Scientist: The target is antibiotic biosynthesis monooxygenase from Rhodococcus: MKYIRLNGRMTFEPKHFEEVAKICHINAEDARQHPGLLEYSFWANAAKDTIYIHEHYADNDALINHLNNMNSGAVTRLLELVTLGTMECAAEDCPETRAALEAFGSPVNYYTPLARR

The starting nanobody, numbered sequentially along its chain, is: EVQLLESGGGEVQPGGSLRLSCAASGFTISGSAMSWYRQAPGKQREWVSTITVGGNTYYAESVKGRFTISRDNAKNTLYLQMSSLRAEDTAVYYCAKFGLGPRRSGPRGLQYWGQGTLVTVKP

The two are predicted to dock like this:
Amino acid sequence: MKYIRLNGRMTFEPKHFEEVAKICHINAEDARQHPGLLEYSFWANAAKDTIYIHEHYADNDALINHLNNMNSGAVTRLLELVTLGTMECAAEDCPETRAALEAFGSPVNYYTPLARR
Amino acid sequence: EVQLLESGGGEVQPGGSLRLSCAASGFTISGSAMSWYRQAPGKQREWVSTITVGGNTYYAESVKGRFTISRDNAKNTLYLQMSSLRAEDTAVYYCAKFGLGPRRSGPRGLQYWGQGTLVTVKP
Repeated sequence: MKYIRLNGRMTFEPKHFEEVAKICHINAEDARQHPGLLEYSFWANAAKDTIYIHEHYADNDALINHLNNMNSGAVTRLLELVTLGTMECAAEDCPETRAALEAFGSPVNYYTPLARR
Repeated sequence: EVQLLESGGGEVQPGGSLRLSCAASGFTISGSAMSWYRQAPGKQREWVSTITVGGNTYYAESVKGRFTISRDNAKNTLYLQMSSLRAEDTAVYYCAKFGLGPRRSGPRGLQYWGQGTLVTVKP
């Protein structure tokens, strides 16, 4: 099983927090139907200007399926309100995974296995 | 409306070459990541290659060094140059657009798919 872990951050003006949070809830609810998506969670900071995103996929097919089934209206609106930070990707080196993440359009830093239990 | 039309498939001898084309309409090809997939009879669809918006190219291990993905922005067309073809390359080849489109409904995998073009490598 080839796990893929992604961590990211969204920053935005605090006045947009309630709308950004609403979109995050929509995205999290929709994602319940995505096979192999093991973690998809959003975490707000105290200042309500940053949301940390944690994603964990069972394999590359789970990642591709999630990307293909995202709610395009919600995602489009979200991208109007936030700045996406660089994503941190921890995964086995997989050209298809790299291609898919680069196609999404955010900068990504890649990390491959060094040590794990 | 986004449409993708593949062409250039056909029969070829082992070791031969073909160039597949995918004519795109309803969007500007340079603004989206574009991919090729293939499906052999009785097998699941497999990823072949991707070219990103930034122009980076990626290949499945099975085709690396033999296939080249490219695009012509003036013609709004994606290409797959295939060389050193083998019997195991026999498949229907599909062009795919990845990206956040205006619609997310329906059975579209990477958002939008072409109809496919058949490549047969003779024994």

Colleague: All structures and binding effects here are predicted by computation rather than measured.

Scientist: What does G31→F do in the binder's CDR1, where the glycine has no lasting target contact?

Colleague: The mutant ranks about the same, so glycine stays. The phenylalanine finds no steady partner either.

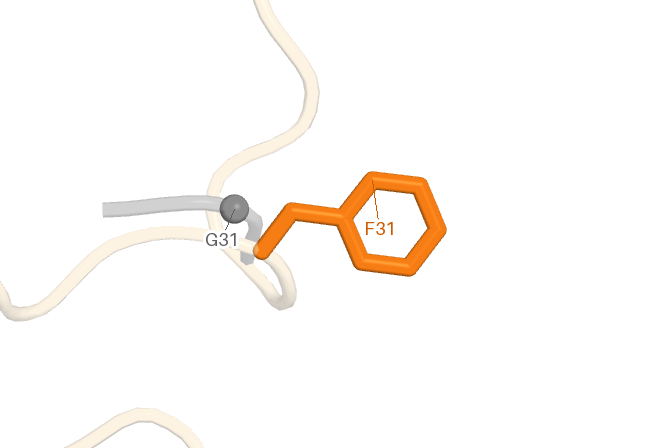
G31→F, with no target residue near enough to draw; close-ups show old side chains gray, new ones orange and target residues blue. Dashes in these pictures mark polar contacts in a single prediction; the discussion ignores those that don't recur across predictions.

Scientist: How about F98→L with G109→S in CDR3? F98 rests on target A103 and F104, and G109 grazes target N68.

Colleague: The pair ranks worse and is dropped. Its binding pose is uncertain, and neither change can be blamed alone.

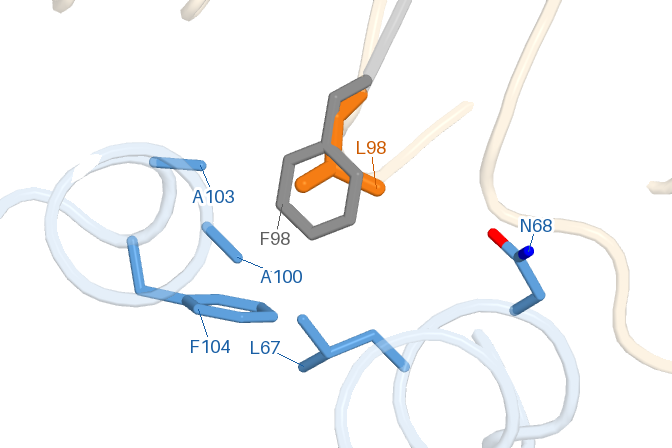
F98→L beside target A100, A103 and F104.

Scientist: And V53→P in CDR2, where the valine makes no consistent contact?

Colleague: It ranks better and becomes the parent sequence. Proline makes none either, so contacts don't explain the gain, though its ring may stiffen the loop.

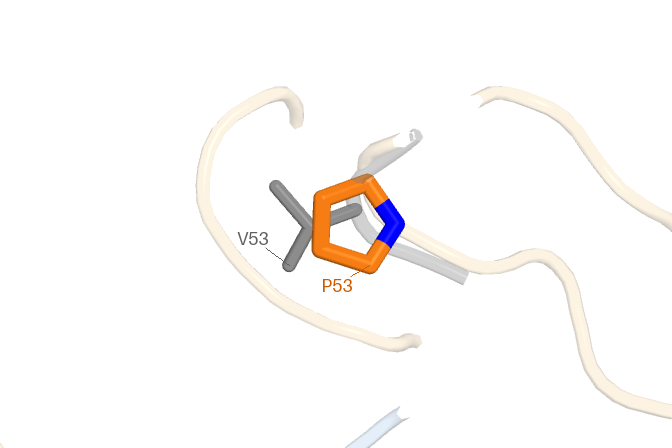
V53→P, with no target residue close enough to show.

Scientist: Binder N56 in CDR2 hydrogen-bonds to E102 on a target helix. What happens with N56→R?

Colleague: That ranks worse, and asparagine stays. Arginine lies against E102 and forms a salt bridge, but ordering and desolvating its long side chain may cost more than the charge pair returns.

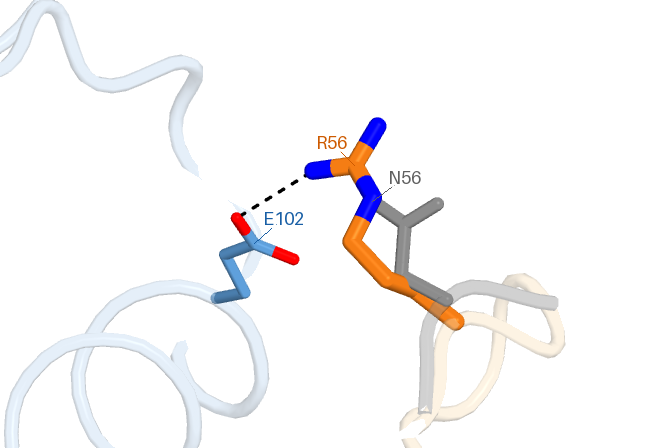
N56→R beside target E102.

Scientist: What about Y58→S? This CDR2 tyrosine covers target P95, R98, A99 and E102, and hydrogen-bonds to E102.

Colleague: The mutant ranks far worse and is discarded. It can't be placed reliably, probably because serine is too small to replace the ring along that helix.

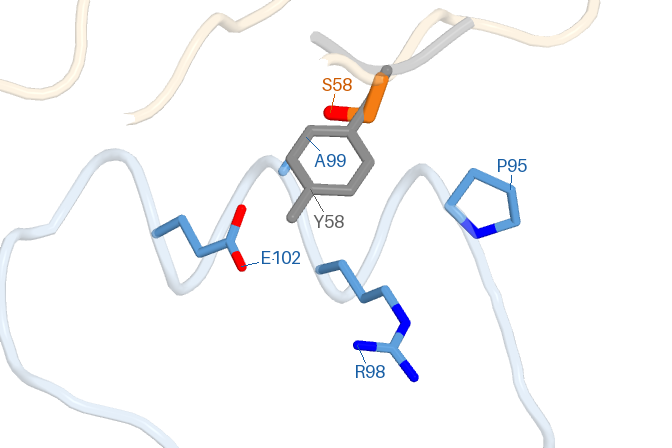
Y58→S with target P95, R98, A99 and E102.

Scientist: In the parent sequence, CDR3's L110 touches target S72 and F104. How does L110→D fare?

Colleague: The ranking is about level, so leucine remains. Aspartate only brushes target N68. Binder L100 shifts from target T76 to F104, and binder G101 gains a backbone hydrogen bond to target S72. Meanwhile, binder R108 loses its salt bridge to target D30, and binder G109 its backbone bond to target M70. Gains and losses may cancel.

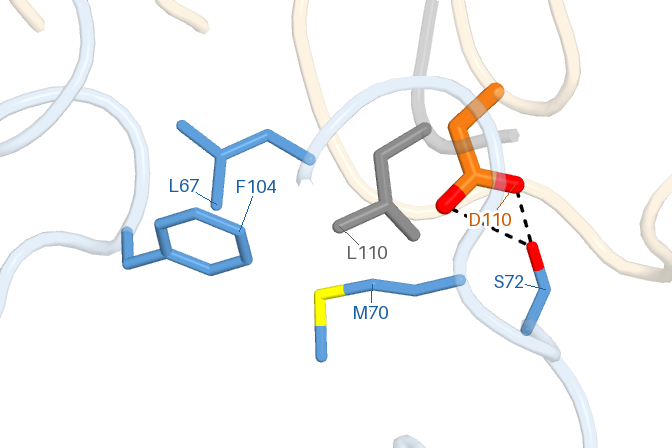
L110→D among target L67, M70, S72 and F104.

Scientist: Suppose that leucine changes as L110→V, together with P107→E? The proline's backbone hydrogen-bonds to target S72.

Colleague: This ranks better, and both changes carry forward. Valine sits against target L67, while glutamate has no stable contact. That offers no clear explanation, and the credit can't be divided.

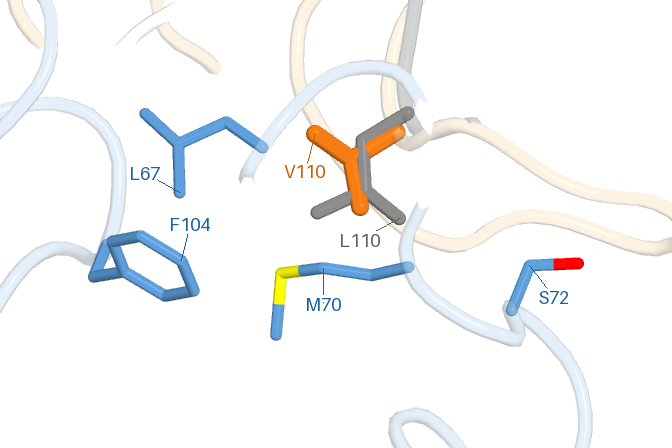
L110→V among target L67, M70, S72 and F104.

Scientist: What of T52→M in CDR2, where threonine leans on target E102?

Colleague: It ranks far worse, so threonine is kept. No dependable pose emerges; methionine may be too long to fit against the helix.

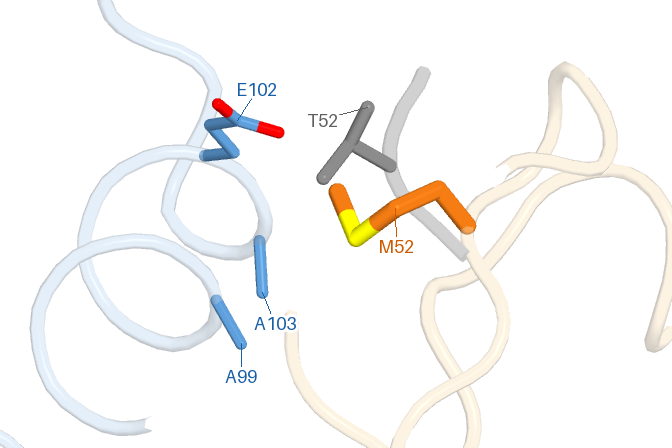
T52→M near target A99, E102 and A103.

Scientist: And G31→I with V110→L? The glycine still has no steady partner, and the valine touches target L67.

Colleague: Together they rank better and form the new parent sequence. The restored leucine meets target V75 and F104, binder E107 now touches target S72, and binder L100 leaves V75. Leucine may fill this hydrophobic patch more fully, although I31, without any lasting contact, could help indirectly.

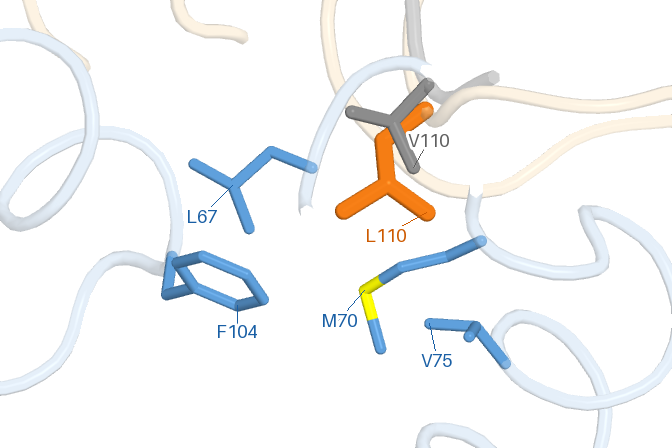
V110→L among target L67, M70, V75 and F104.

Scientist: What if Y58→S, at the tyrosine on the target helix, comes with R108→Y? That CDR3 arginine forms a salt bridge with target D30, rests on target N69 and hydrogen-bonds to its backbone.

Colleague: The combination ranks far worse and is set aside, with no trustworthy pose. Y58→S already did great harm alone, so this says little about position 108.

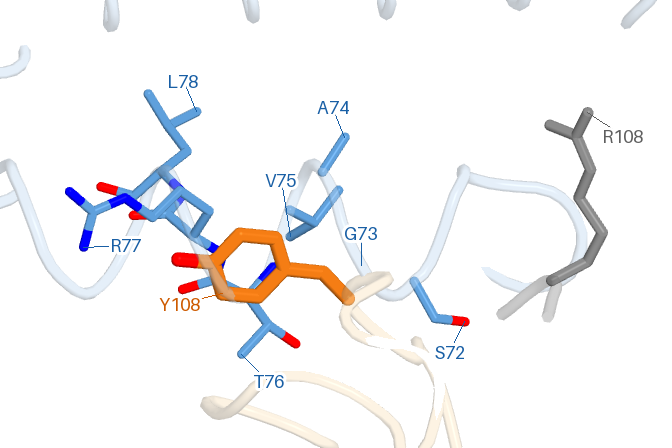
R108→Y overlaid on the earlier design's pose, with target S72 through L78.

Scientist: Then how about R108→M at that salt bridge, with G109→E? The glycine's backbone hydrogen-bonds to target N68, M70 and S72.

Colleague: This mutant ranks far worse, and neither change is kept. Its placement is unresolved. Losing the salt bridge or crowding the glycine's backbone bonds could each be responsible.

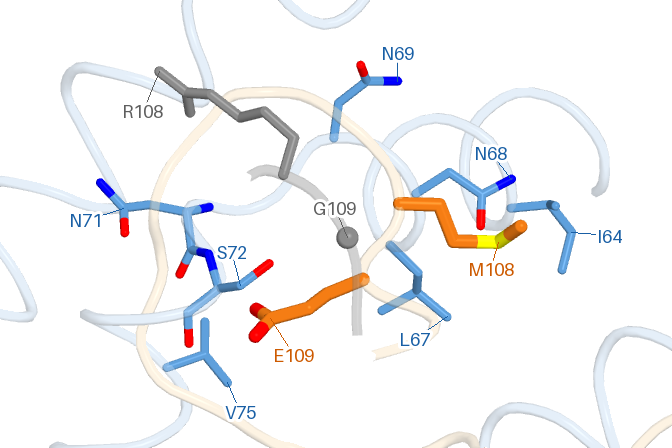
R108→M and G109→E overlaid on the earlier design's pose, near target N68, N69, N71 and S72.

Scientist: T50 in CDR2 sits against target A99. What does T50→F do?

Colleague: Phenylalanine ranks far worse, leaving threonine in place. The pose is uncertain, but a bulky ring plausibly pushes the helix away.

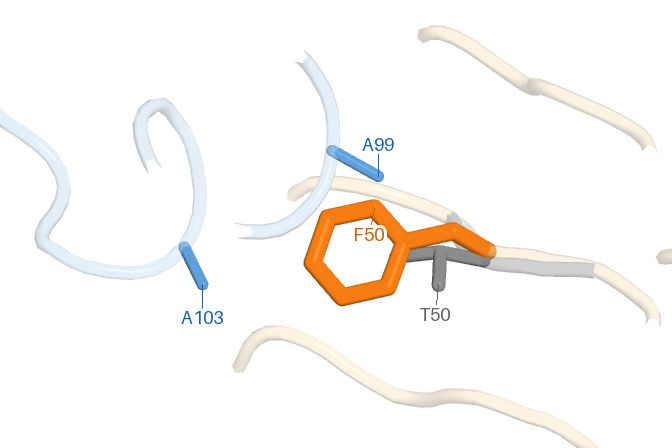
T50→F overlaid on the earlier design's pose, near target A99 and A103.

Scientist: And G109→I alone, at the glycine bonded to target N68, M70 and S72?

Colleague: It ranks far worse, so glycine stays. Isoleucine contacts target M70, S72 and V75, but of those hydrogen bonds only the M70 one survives. Binder L100 loses target L79, and binder R103 and E107 stop resting on S72. The added side chain seems to pry the loop out of position.

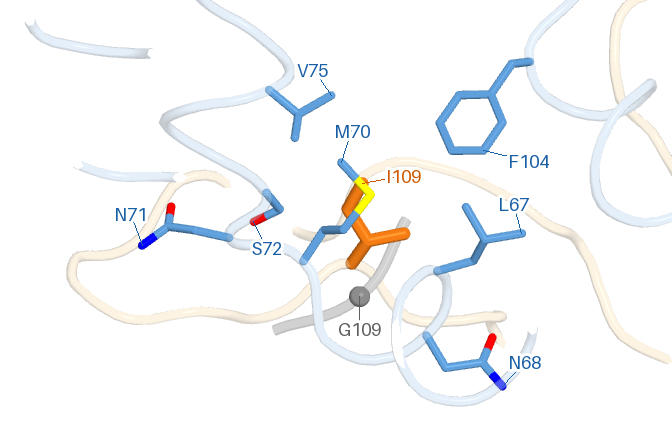
G109→I with target N68, M70, S72 and V75.

Scientist: What follows from R103→T in CDR3, where arginine lies against target S72?

Colleague: The mutant ranks far worse and isn't retained. Threonine merely skims target G73 and T76. Binder L100 picks up target V75, but binder G109 loses its hydrogen bond to S72. Arginine's reach may help seat the loop.

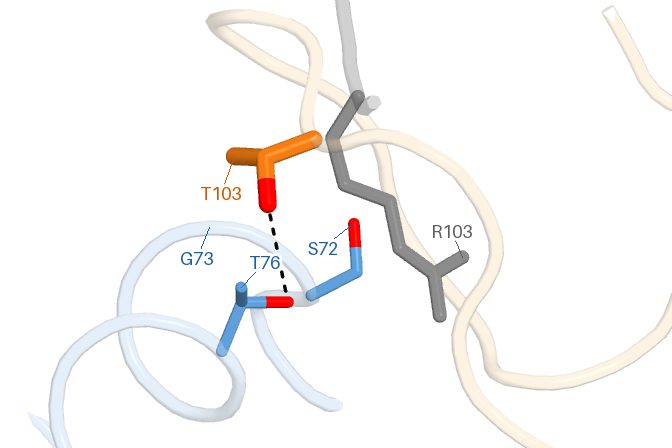
R103→T near target S72, G73 and T76.

Scientist: How does T57→I do? This CDR2 threonine has no persistent target contact.

Colleague: It ranks better and joins the parent sequence. Isoleucine has no such contact either, but binder P53 now meets target A103, suggesting an indirect effect on how CDR2 sits.

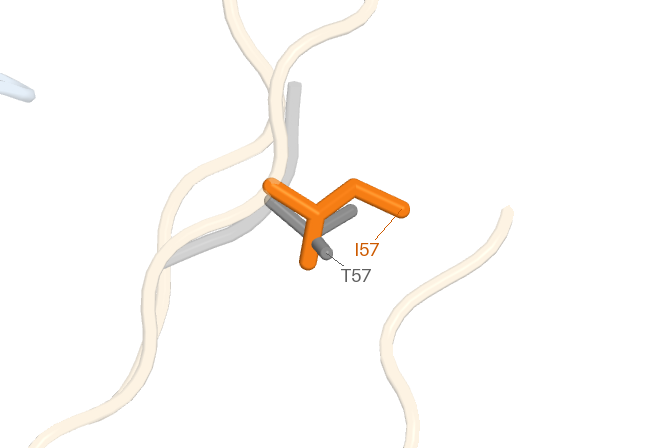
T57→I, with no target residue within drawing distance.

Scientist: What about A33→I in CDR1 with F98→L? Both original residues touch target A103, and F98 also meets target F104.

Colleague: The pair ranks far worse and is dropped. No reliable pose is found. Isoleucine may crowd A103, or leucine may cover less than the aromatic ring, but no mutant separates these effects.

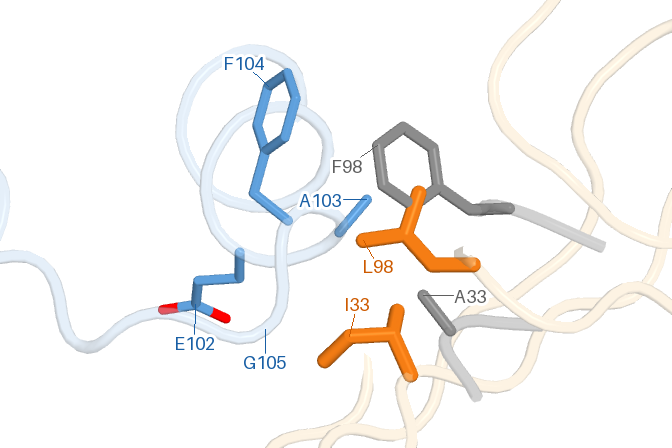
F98→L and A33→I near target E102, A103, F104 and G105.

Scientist: And Y58→R, replacing the ring over target P95, R98, A99 and E102?

Colleague: Arginine ranks far worse, so tyrosine stays. The mutant has no well-defined pose. Although arginine could pair with E102, it probably can't reproduce the ring's fit, and target R98 may repel it.

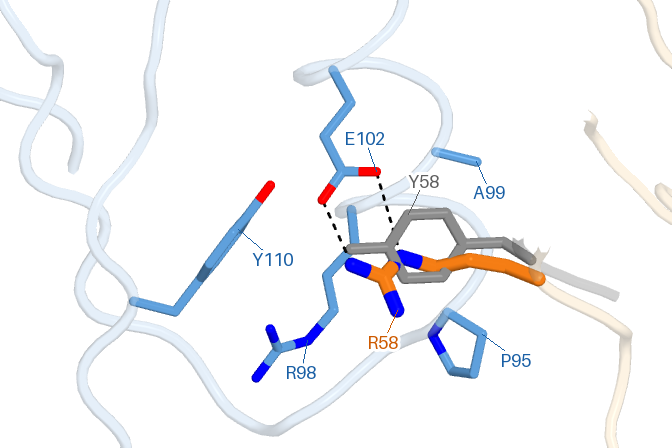
Y58→R with target P95, R98, A99 and E102.

Scientist: Which sequence comes out best overall?

Colleague: The one carrying G31→I, V53→P, T57→I and P107→E, with leucine back at 110. It ranks far better than the start, and its interface is predicted with confidence: EVQLLESGGGEVQPGGSLRLSCAASGFTISISAMSWYRQAPGKQREWVSTITPGGNIYYAESVKGRFTISRDNAKNTLYLQMSSLRAEDTAVYYCAKFGLGPRRSGERGLQYWGQGTLVTVKP

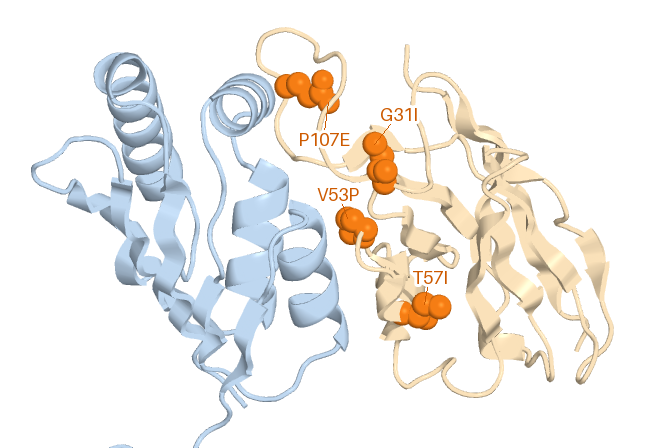
The final complex, with the target pale blue, the binder pale orange and side chains that differ from the start as orange spheres.

Scientist: So what does this target want from a binder?

Colleague: The predictions favor a close fit on two neighboring surfaces. Along the target helix from P95 to F104, they favor tyrosine at binder position 58, compact threonines at 50 and 52, and asparagine at 56 bonding to target E102. Binder A33, W47 and F98 add hydrophobic contact, though none is changed alone.

Around target N68 to L79, they favor glycine at binder position 109, whose backbone bonds to the target alongside that of binder E107, and a long arginine at 103. Binder L100 and L110 cover nonpolar surface and binder R108 pairs with target D30, though their individual worth is less certain. In CDR2, P53 and I57 seem to help by shaping the loop.

The predictions disfavor bulk at binder positions 50, 52 and 109, serine or arginine at 58, and trading the hydrogen bond at 56 for an arginine salt bridge.